Q: What are the target and the starting design, and how does the design sit?

The target, L-threonylcarbamoyladenylate synthase: MEKKKESHNSSASRDARQKNTNYDSDIRQACDVMRKGGVILYPTDTVWGIGCDATNEAAVKRVYEIKRRADSKSLLLLVDSEAKVSLYVKDVPDVAWDLIELSEKPLTIIYDQSRNLAPNVVAADGSVGIRVTREDFSRQLCYRFGKAIVSTSANISGEPTPQTFSEISPEILEAVDYVVGCRRKEKKGAKPSSILRLSSKGEIQIIRE

The starting design, a 68-residue minibinder: MLKLFLLVSGFSDGNFVFSFPAEEFEEYKALFELVKKIYEKRGYSFTAKYVKDDDGNYKAYIYISEKN

Folding the sequences together gives this model.
Amino acid sequence: MEKKKESHNSSASRDARQKNTNYDSDIRQACDVMRKGGVILYPTDTVWGIGCDATNEAAVKRVYEIKRRADSKSLLLLVDSEAKVSLYVKDVPDVAWDLIELSEKPLTIIYDQSRNLAPNVVAADGSVGIRVTREDFSRQLCYRFGKAIVSTSANISGEPTPQTFSEISPEILEAVDYVVGCRRKEKKGAKPSSILRLSSKGEIQIIRE
Amino acid sequence: MLKLFLLVSGFSDGNFVFSFPAEEFEEYKALFELVKKIYEKRGYSFTAKYVKDDDGNYKAYIYISEKN
């Protein structure tokens, strides 16, 4: 060997390592913007999303205004681990942990008894949709930010959901305070998310949009 | 909306039939596959068979028994 290949990794290995390094700058900037009450555009385990601090009512209001979306429709939230679901949902049914653990596709669960969130991010009946992301960028972002992050598609309400970064309109790009730099060149469509309603008693409903 | 399971009463053996519109087949199949994993983790056998009818619906026949 050992041709000092430790310093001369194959080109495939270098690409993977450089990809991981790029996330730290974006995560720091996105967190700083959100901590100041700002709005970000960021990649997730599904489509690119418009996001903000889910506990900040003014920031949530900006997200609704950017999307021209009635706040009666509520927004979905991302967290990095199932442990954080208990911070925002009272009396999480035990089946939720199995659903989160065993789902291989992105899964949004709508829970009945939200708490510790901006009042304008939850539905009128107190319910809230939460997805635990396992995708590397959004997971690290949620972990570093420490609180639930709003996730809603990057389009004006009623318009088609952008499947890639290049499909996001300039209006959206200009309206947010920070556009994450990584993953902009991905060309494949996003994975769909399953959506379930889960009552505090463990009853499951399939939700269709 | 179809309610599939009540976890307050726990998991048990049983046979169930669910009827749903054929346009919702992929969503229901995905849910039943996820529920199957949950039951199997808890020591049950879970089998689903799907039959499409002429009325534009599917029936899912769900068979659950404890593994020996």

A: The predictions give it no reliable placement on the target. Every structure and binding effect here is computed, and none of these binders has been made or tested.

Q: In the first round, do the binder mutations F5H and V8I improve recognition of the target?

A: No, predicted recognition is about the same. His5 puts a more polar ring in the first strand and Ile8 enlarges a loop residue, but neither version docks convincingly. The starting design remains the parent, the best design so far, on which each round builds.

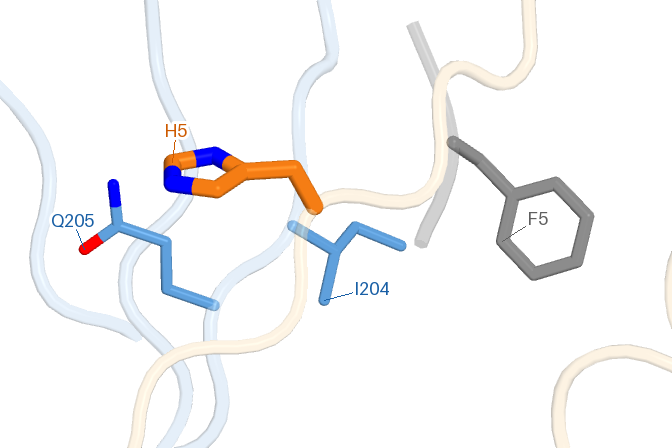
F5H near target Ile204 and Gln205, with the old binder overlaid on the new pose, the old side chain gray, the new one orange and target residues blue. Each close-up shows one of several predicted models, with close polar atoms joined by dashes; the text follows the consensus of the predictions, so the two can differ.

Q: Do L6I and Y28K leave binding unchanged?

A: Yes, predicted binding is essentially unchanged. Ile6 reshapes a side chain in the first strand, and Lys28 replaces a ring in the first helix with a positive charge. There is still no dependable interface to interpret, and neither is kept.

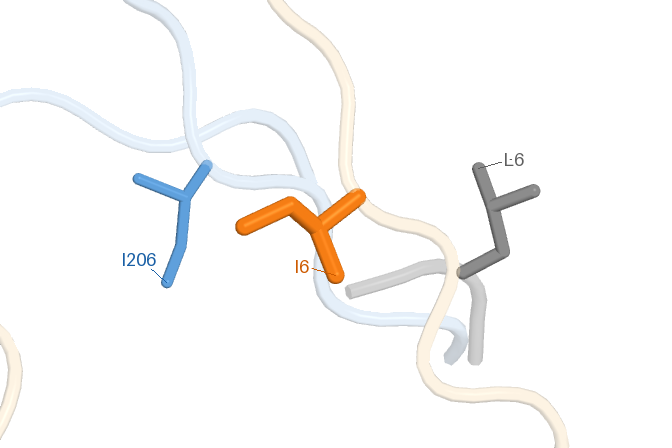
L6I near target Ile206, with the old binder overlaid on the new pose.

Q: Tell me whether the E27R variant binds the target better or worse than the parent does.

A: Far better, by prediction, and this becomes the parent. The binder now has a defined pose, with Arg27, in the first helix, brushing target Ser193, Ser194 and Ile195. Such light contact does not explain so large a gain, though reversing the charge may make this placement more favorable.

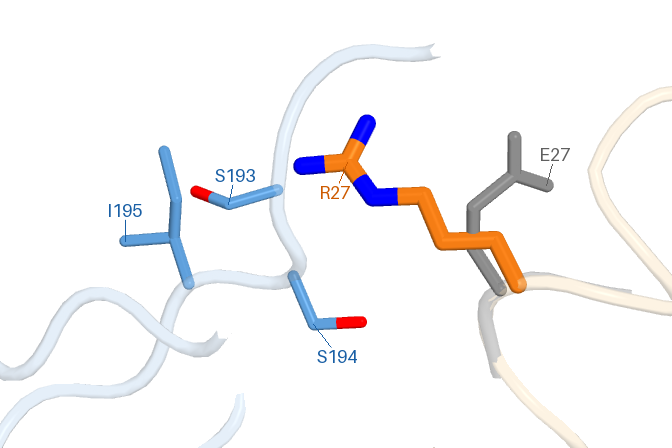
E27R with target Ser193, Ser194 and Ile195, the old binder overlaid on the new pose.

Q: Does L6M improve recognition?

A: No, predicted recognition is far worse. In the parent, the backbone of Leu6 hydrogen bonds to that of target Ile204, pairing strand with strand. With Met6, the pose becomes uncertain. Methionine has the same backbone, so the cause is unclear; its more flexible side chain may support the strand less well.

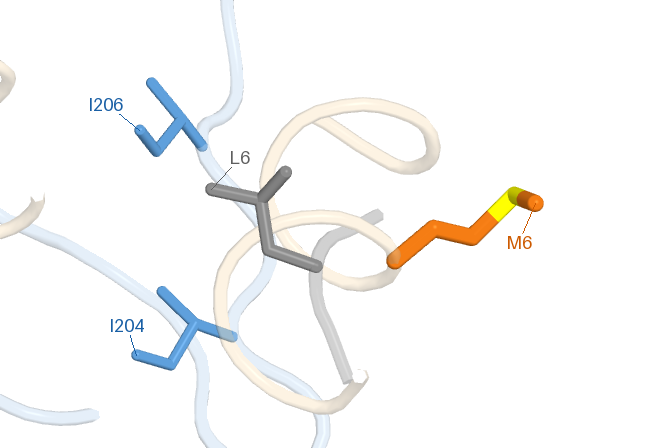
L6M with target Ile204 and Ile206, the variant overlaid on the earlier design's pose.

Q: Does F5T leave binding unchanged?

A: No, predicted binding goes up, and Thr5 is carried forward. Phe5 lies against target Gln205, whereas Thr5 meets both Gln205 and Glu203, and the binder's Lys3 now reaches Gln205 and Ile207. Threonine favors strands and is small and polar, which plausibly suits these polar neighbors.

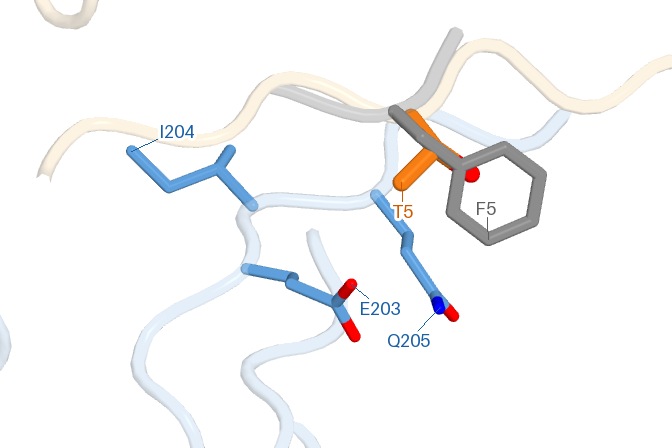
F5T with target Glu203, Ile204 and Gln205.

Q: With K3I, does the design bind better or worse than the parent?

A: Neither; predicted binding looks about equal, so the parent stays. In the first strand, Ile3 rests against target Gln205 and Ile207 just as Lys3 does. This suggests that a hydrocarbon surface is enough here and the charge matters little.

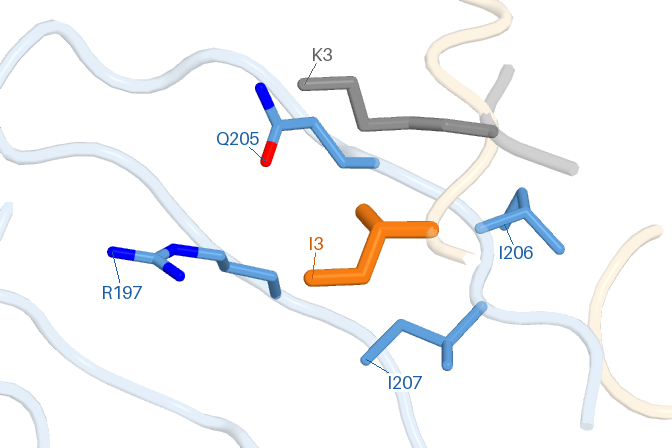
K3I with target Arg197, Gln205, Ile206 and Ile207.

Q: Do S9W and F18Y improve recognition?

A: No, predicted recognition worsens sharply, and the binder loses its defined placement. Ser9, in a loop, has no lasting target contact, while Phe18, in the second strand, lies against target Ile206, Ile207 and Arg208. The bulky tryptophan could disturb the loop, or the tyrosine hydroxyl could fit poorly beside the isoleucines. This round cannot separate the two.

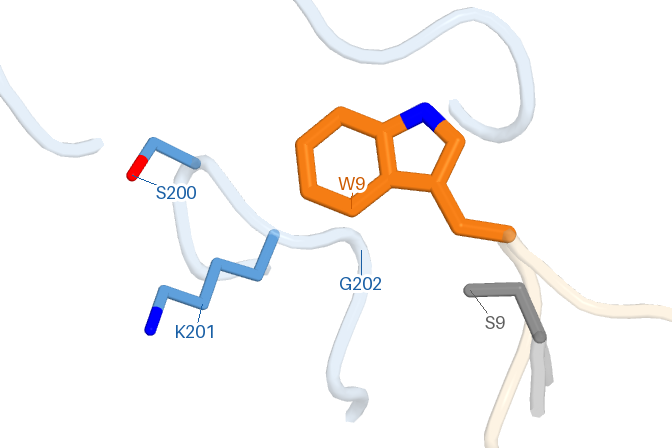
S9W with target Ser200, Lys201 and Gly202.

Q: Does I38L leave binding unchanged?

A: Yes, predicted binding is about the same, and the mutation is not kept. From the first helix, Ile38 touches target Asp98 and Leu99, and Leu38 extends to Val95 and Leu102 as well. Elsewhere, the binder's Leu4 gains contact with Ile206 while Thr5 loses Glu203. Either hydrophobic shape seems to suit this target helix.

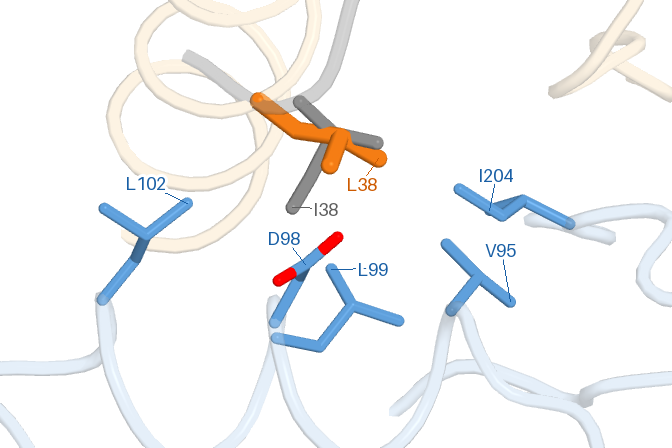
I38L with target Val95, Asp98, Leu99, Leu102 and Ile204.

Q: Tell me whether a design with both K3I and L7K binds better or worse than the parent.

A: Better, in the predictions, and both are carried forward. Ile3 keeps the contacts with target Gln205 and Ile207, and Lys7, in the loop after the first strand, meets Glu203 as Leu7 does. Since K3I alone makes little difference, the gain probably comes from L7K or the combination. Lysine should complement an acidic neighbor, although no salt bridge appears.

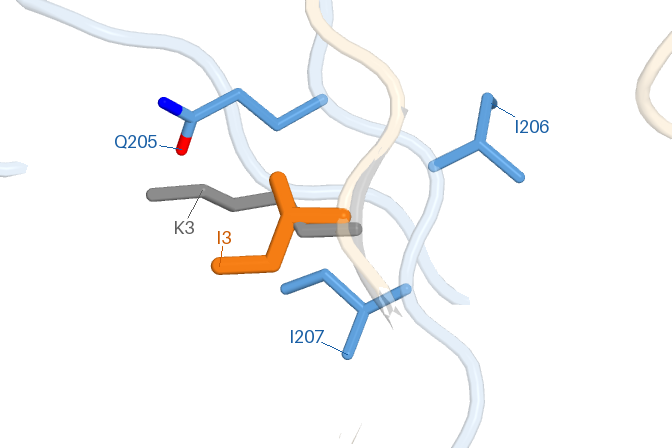
K3I with target Gln205, Ile206 and Ile207.

Q: Do L2N, Y28M and I38L improve recognition?

A: No, predicted recognition worsens. Asn2 keeps the backbone hydrogen bond to target Arg208 but loses Leu2's packing there. Met28 still touches Ile206 but lacks Tyr28's hydrogen bond to the Ile207 backbone. Leu38 again spreads along the target helix, while the binder's Leu4 gains Ile206 and its Arg42 loses Val95. The missing tyrosine bond is a plausible cause, though it is not isolated.

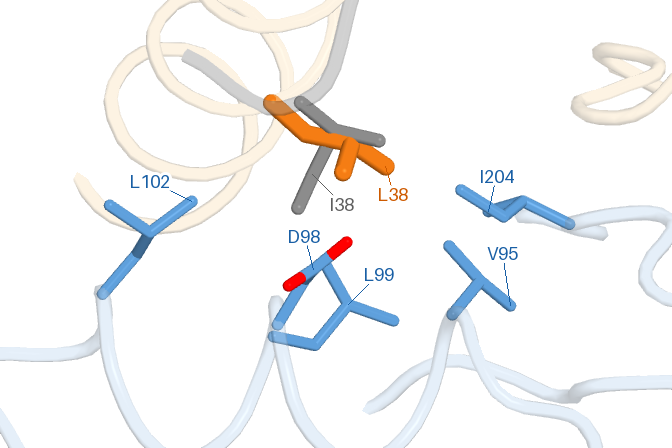
I38L with target Val95, Asp98, Leu99, Leu102 and Ile204.

Q: Do F18L and K37Q leave binding unchanged?

A: No, predicted binding drops steeply. Phe18 covers target Ile206 and Arg208, but the smaller Leu18 only grazes Ile206. In the first helix, Lys37 lies against Leu102, hydrogen bonds to its backbone and forms a salt bridge with Glu104; neutral Gln37 keeps just a faint touch on Leu102. The first strand also slips by a residue, so Met1 replaces Leu2 as the backbone partner of Arg208. Either mutation could be responsible.

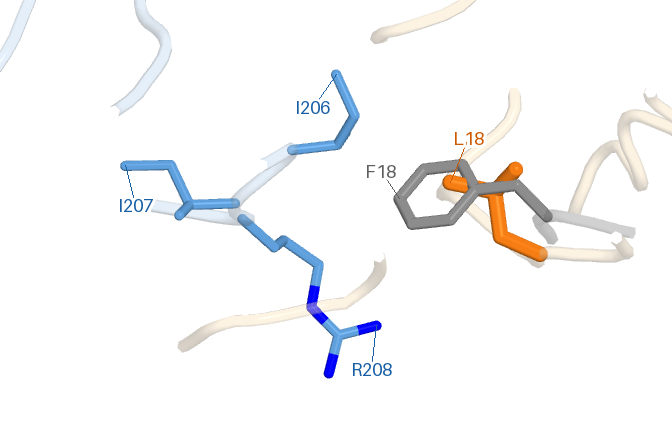
F18L with target Ile206, Ile207 and Arg208.

Q: With V8A, R27L and F32W together, does the design bind better or worse than the parent?

A: Far worse, by prediction, with no trustworthy pose left. In the parent, Val8 nestles against target Val95 and Ile204, Arg27 skims Ser193 to Ile195 and Ile207, and Phe32 reaches Ile206 from the first helix. Alanine may leave a gap, leucine removes the arginine that first brought a pose, and tryptophan may crowd the interface. Their shares of the loss are unknown.

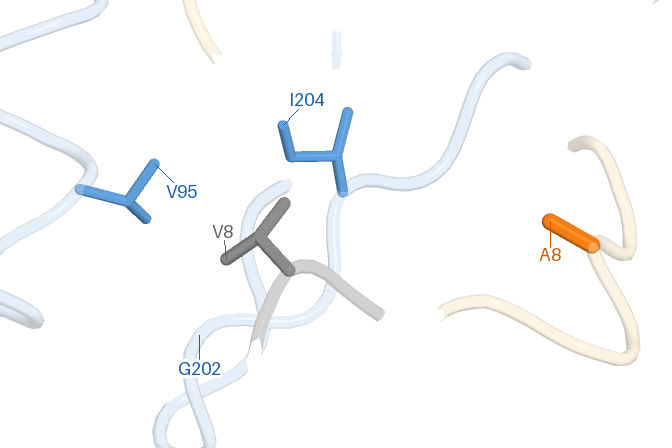
V8A with target Val95, Gly202 and Ile204, the variant overlaid on the earlier design's pose.

Q: Does S19V improve recognition?

A: No, predicted recognition is unaffected, and the parent stays. Ser19, in the second strand, hydrogen bonds to target Arg208 through its own backbone. Val19 does the same, which probably explains why the side chain matters little.

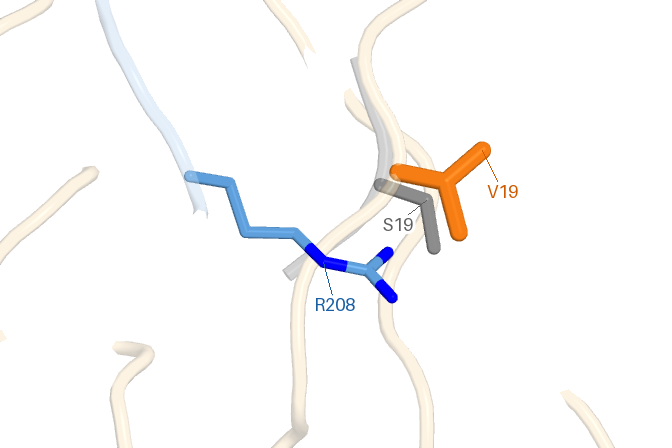
S19V with target Arg208.

Q: Does A30D leave binding unchanged?

A: Yes, predicted binding is about level, so the mutation is not adopted. Ala30, in the first helix, touches target Lys105. Asp30 keeps that contact and adds salt bridges with Lys105 and Lys191. Exposed charges also interact well with water, which may be why pairing them brings no clear gain.

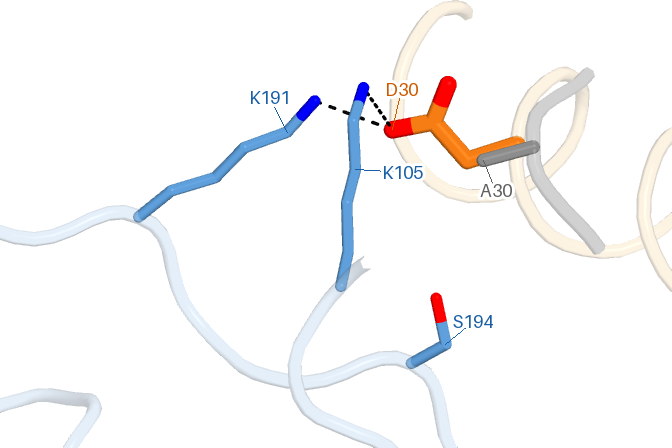
A30D with target Lys105, Lys191 and Ser194.

Q: Tell me whether the variant with F18Y, Y28N and F32L binds the target better or worse than the parent does.

A: Worse, according to the predictions. Tyr18 keeps target Ile206 but loses Arg208. The short Asn28 holds neither Tyr28's contact with Ile206 nor its bond to Ile207, and Leu32 scarcely reaches Ile206. The first strand slips again, pairing Met1 with Arg208. The aromatic cluster around Ile206 seems to help hold the binder in register, although no single ring can be credited.

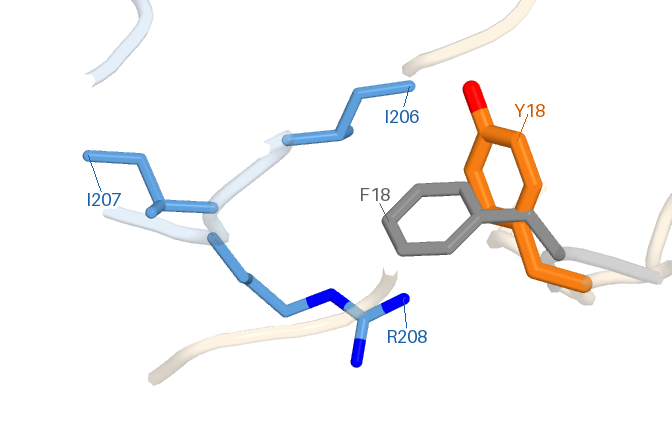
F18Y with target Ile206, Ile207 and Arg208.

Q: Do L2N and L31I improve recognition?

A: No, predicted recognition is much the same, and neither is kept. Here Asn2 retains both the backbone bond and the packing with target Arg208. In the first helix, Leu31 touches Ser194, Leu196 and Ile206, but Ile31 reaches only Ile206. The binder's Leu4 gains Ile206, perhaps compensating, while Ser19 loses its bond to Arg208.

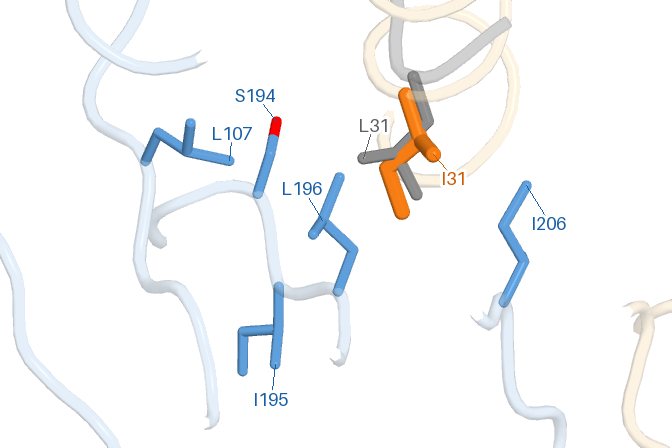
L31I with target Leu107, Ser194, Ile195, Leu196 and Ile206.

Q: Do L2N, S9E and A30D leave binding unchanged?

A: No, predicted binding goes up, and all three are kept. Asn2 preserves Leu2's contacts with target Arg208, Asp30 adds a salt bridge with Lys105, and Glu9, like Ser9, has no persistent target contact. The binder's Leu4 gains Ile206 and Phe18 gains Ile207, while Ser19 loses its bond to Arg208 and Arg42 loses Val95. A30D alone is neutral and the others are never tried singly, so the source of the gain is unresolved.

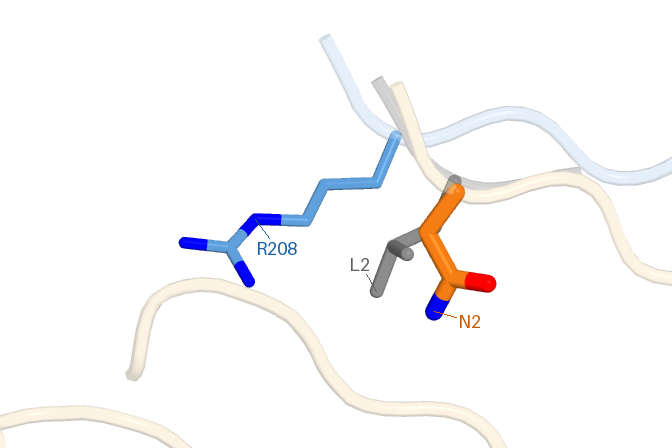
L2N with target Arg208.

Q: Which design is best overall?

A: This last one, which carries L2N, K3I, F5T, L7K, S9E, E27R and A30D. It has a confidently modelled interface and is predicted to bind far better than the start.

Its sequence: MNILTLKVEGFSDGNFVFSFPAEEFERYKDLFELVKKIYEKRGYSFTAKYVKDDDGNYKAYIYISEKN

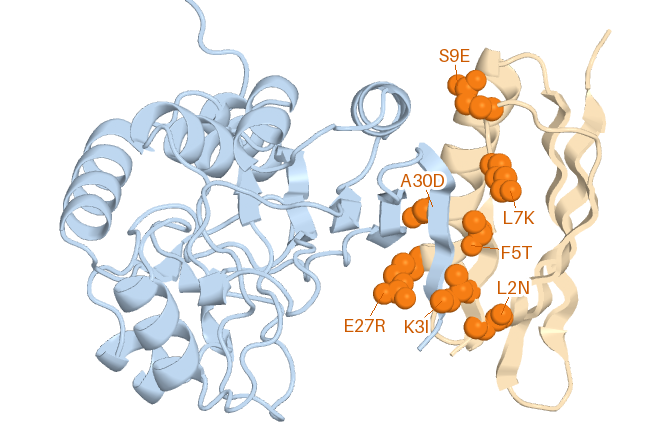
The final complex, with the target pale blue, the binder pale orange and side chains that differ from the start as orange spheres.

Q: What does this target want from a binder?

A: The predictions favor a strand paired with the target's own, with binder positions 2, 4 and 6 making backbone bonds to Arg208, Ile206 and Ile204. Along it they favor small, polar Thr5 beside Glu203 and Gln205, leucine at 6 and, less certainly, lysine at 7 near Glu203.

They also favor hydrophobic cover. The binder's Phe18, Tyr28, Leu31 and Phe32 surround target Ile206, with Tyr28 also bonding to the Ile207 backbone. Its Val8 meets Val95 and Ile204, while Leu34 and Ile38 lie against the target helix around Leu99. Complementary charges border this core: binder Lys37 with Glu104, Lys41 and Arg42 with Asp98, and Asp30 with Lys105. Arginine is strongly preferred to glutamate at 27, for reasons its contacts do not reveal.

Binder positions 3, 19, 30 and 38 tolerate the substitutions tried. The predictions argue against methionine at 6 and, on evidence from combined mutations only, against altering the rings around Ile206, shrinking Val8, placing tryptophan at 9, or removing the charge of Arg27 or Lys37.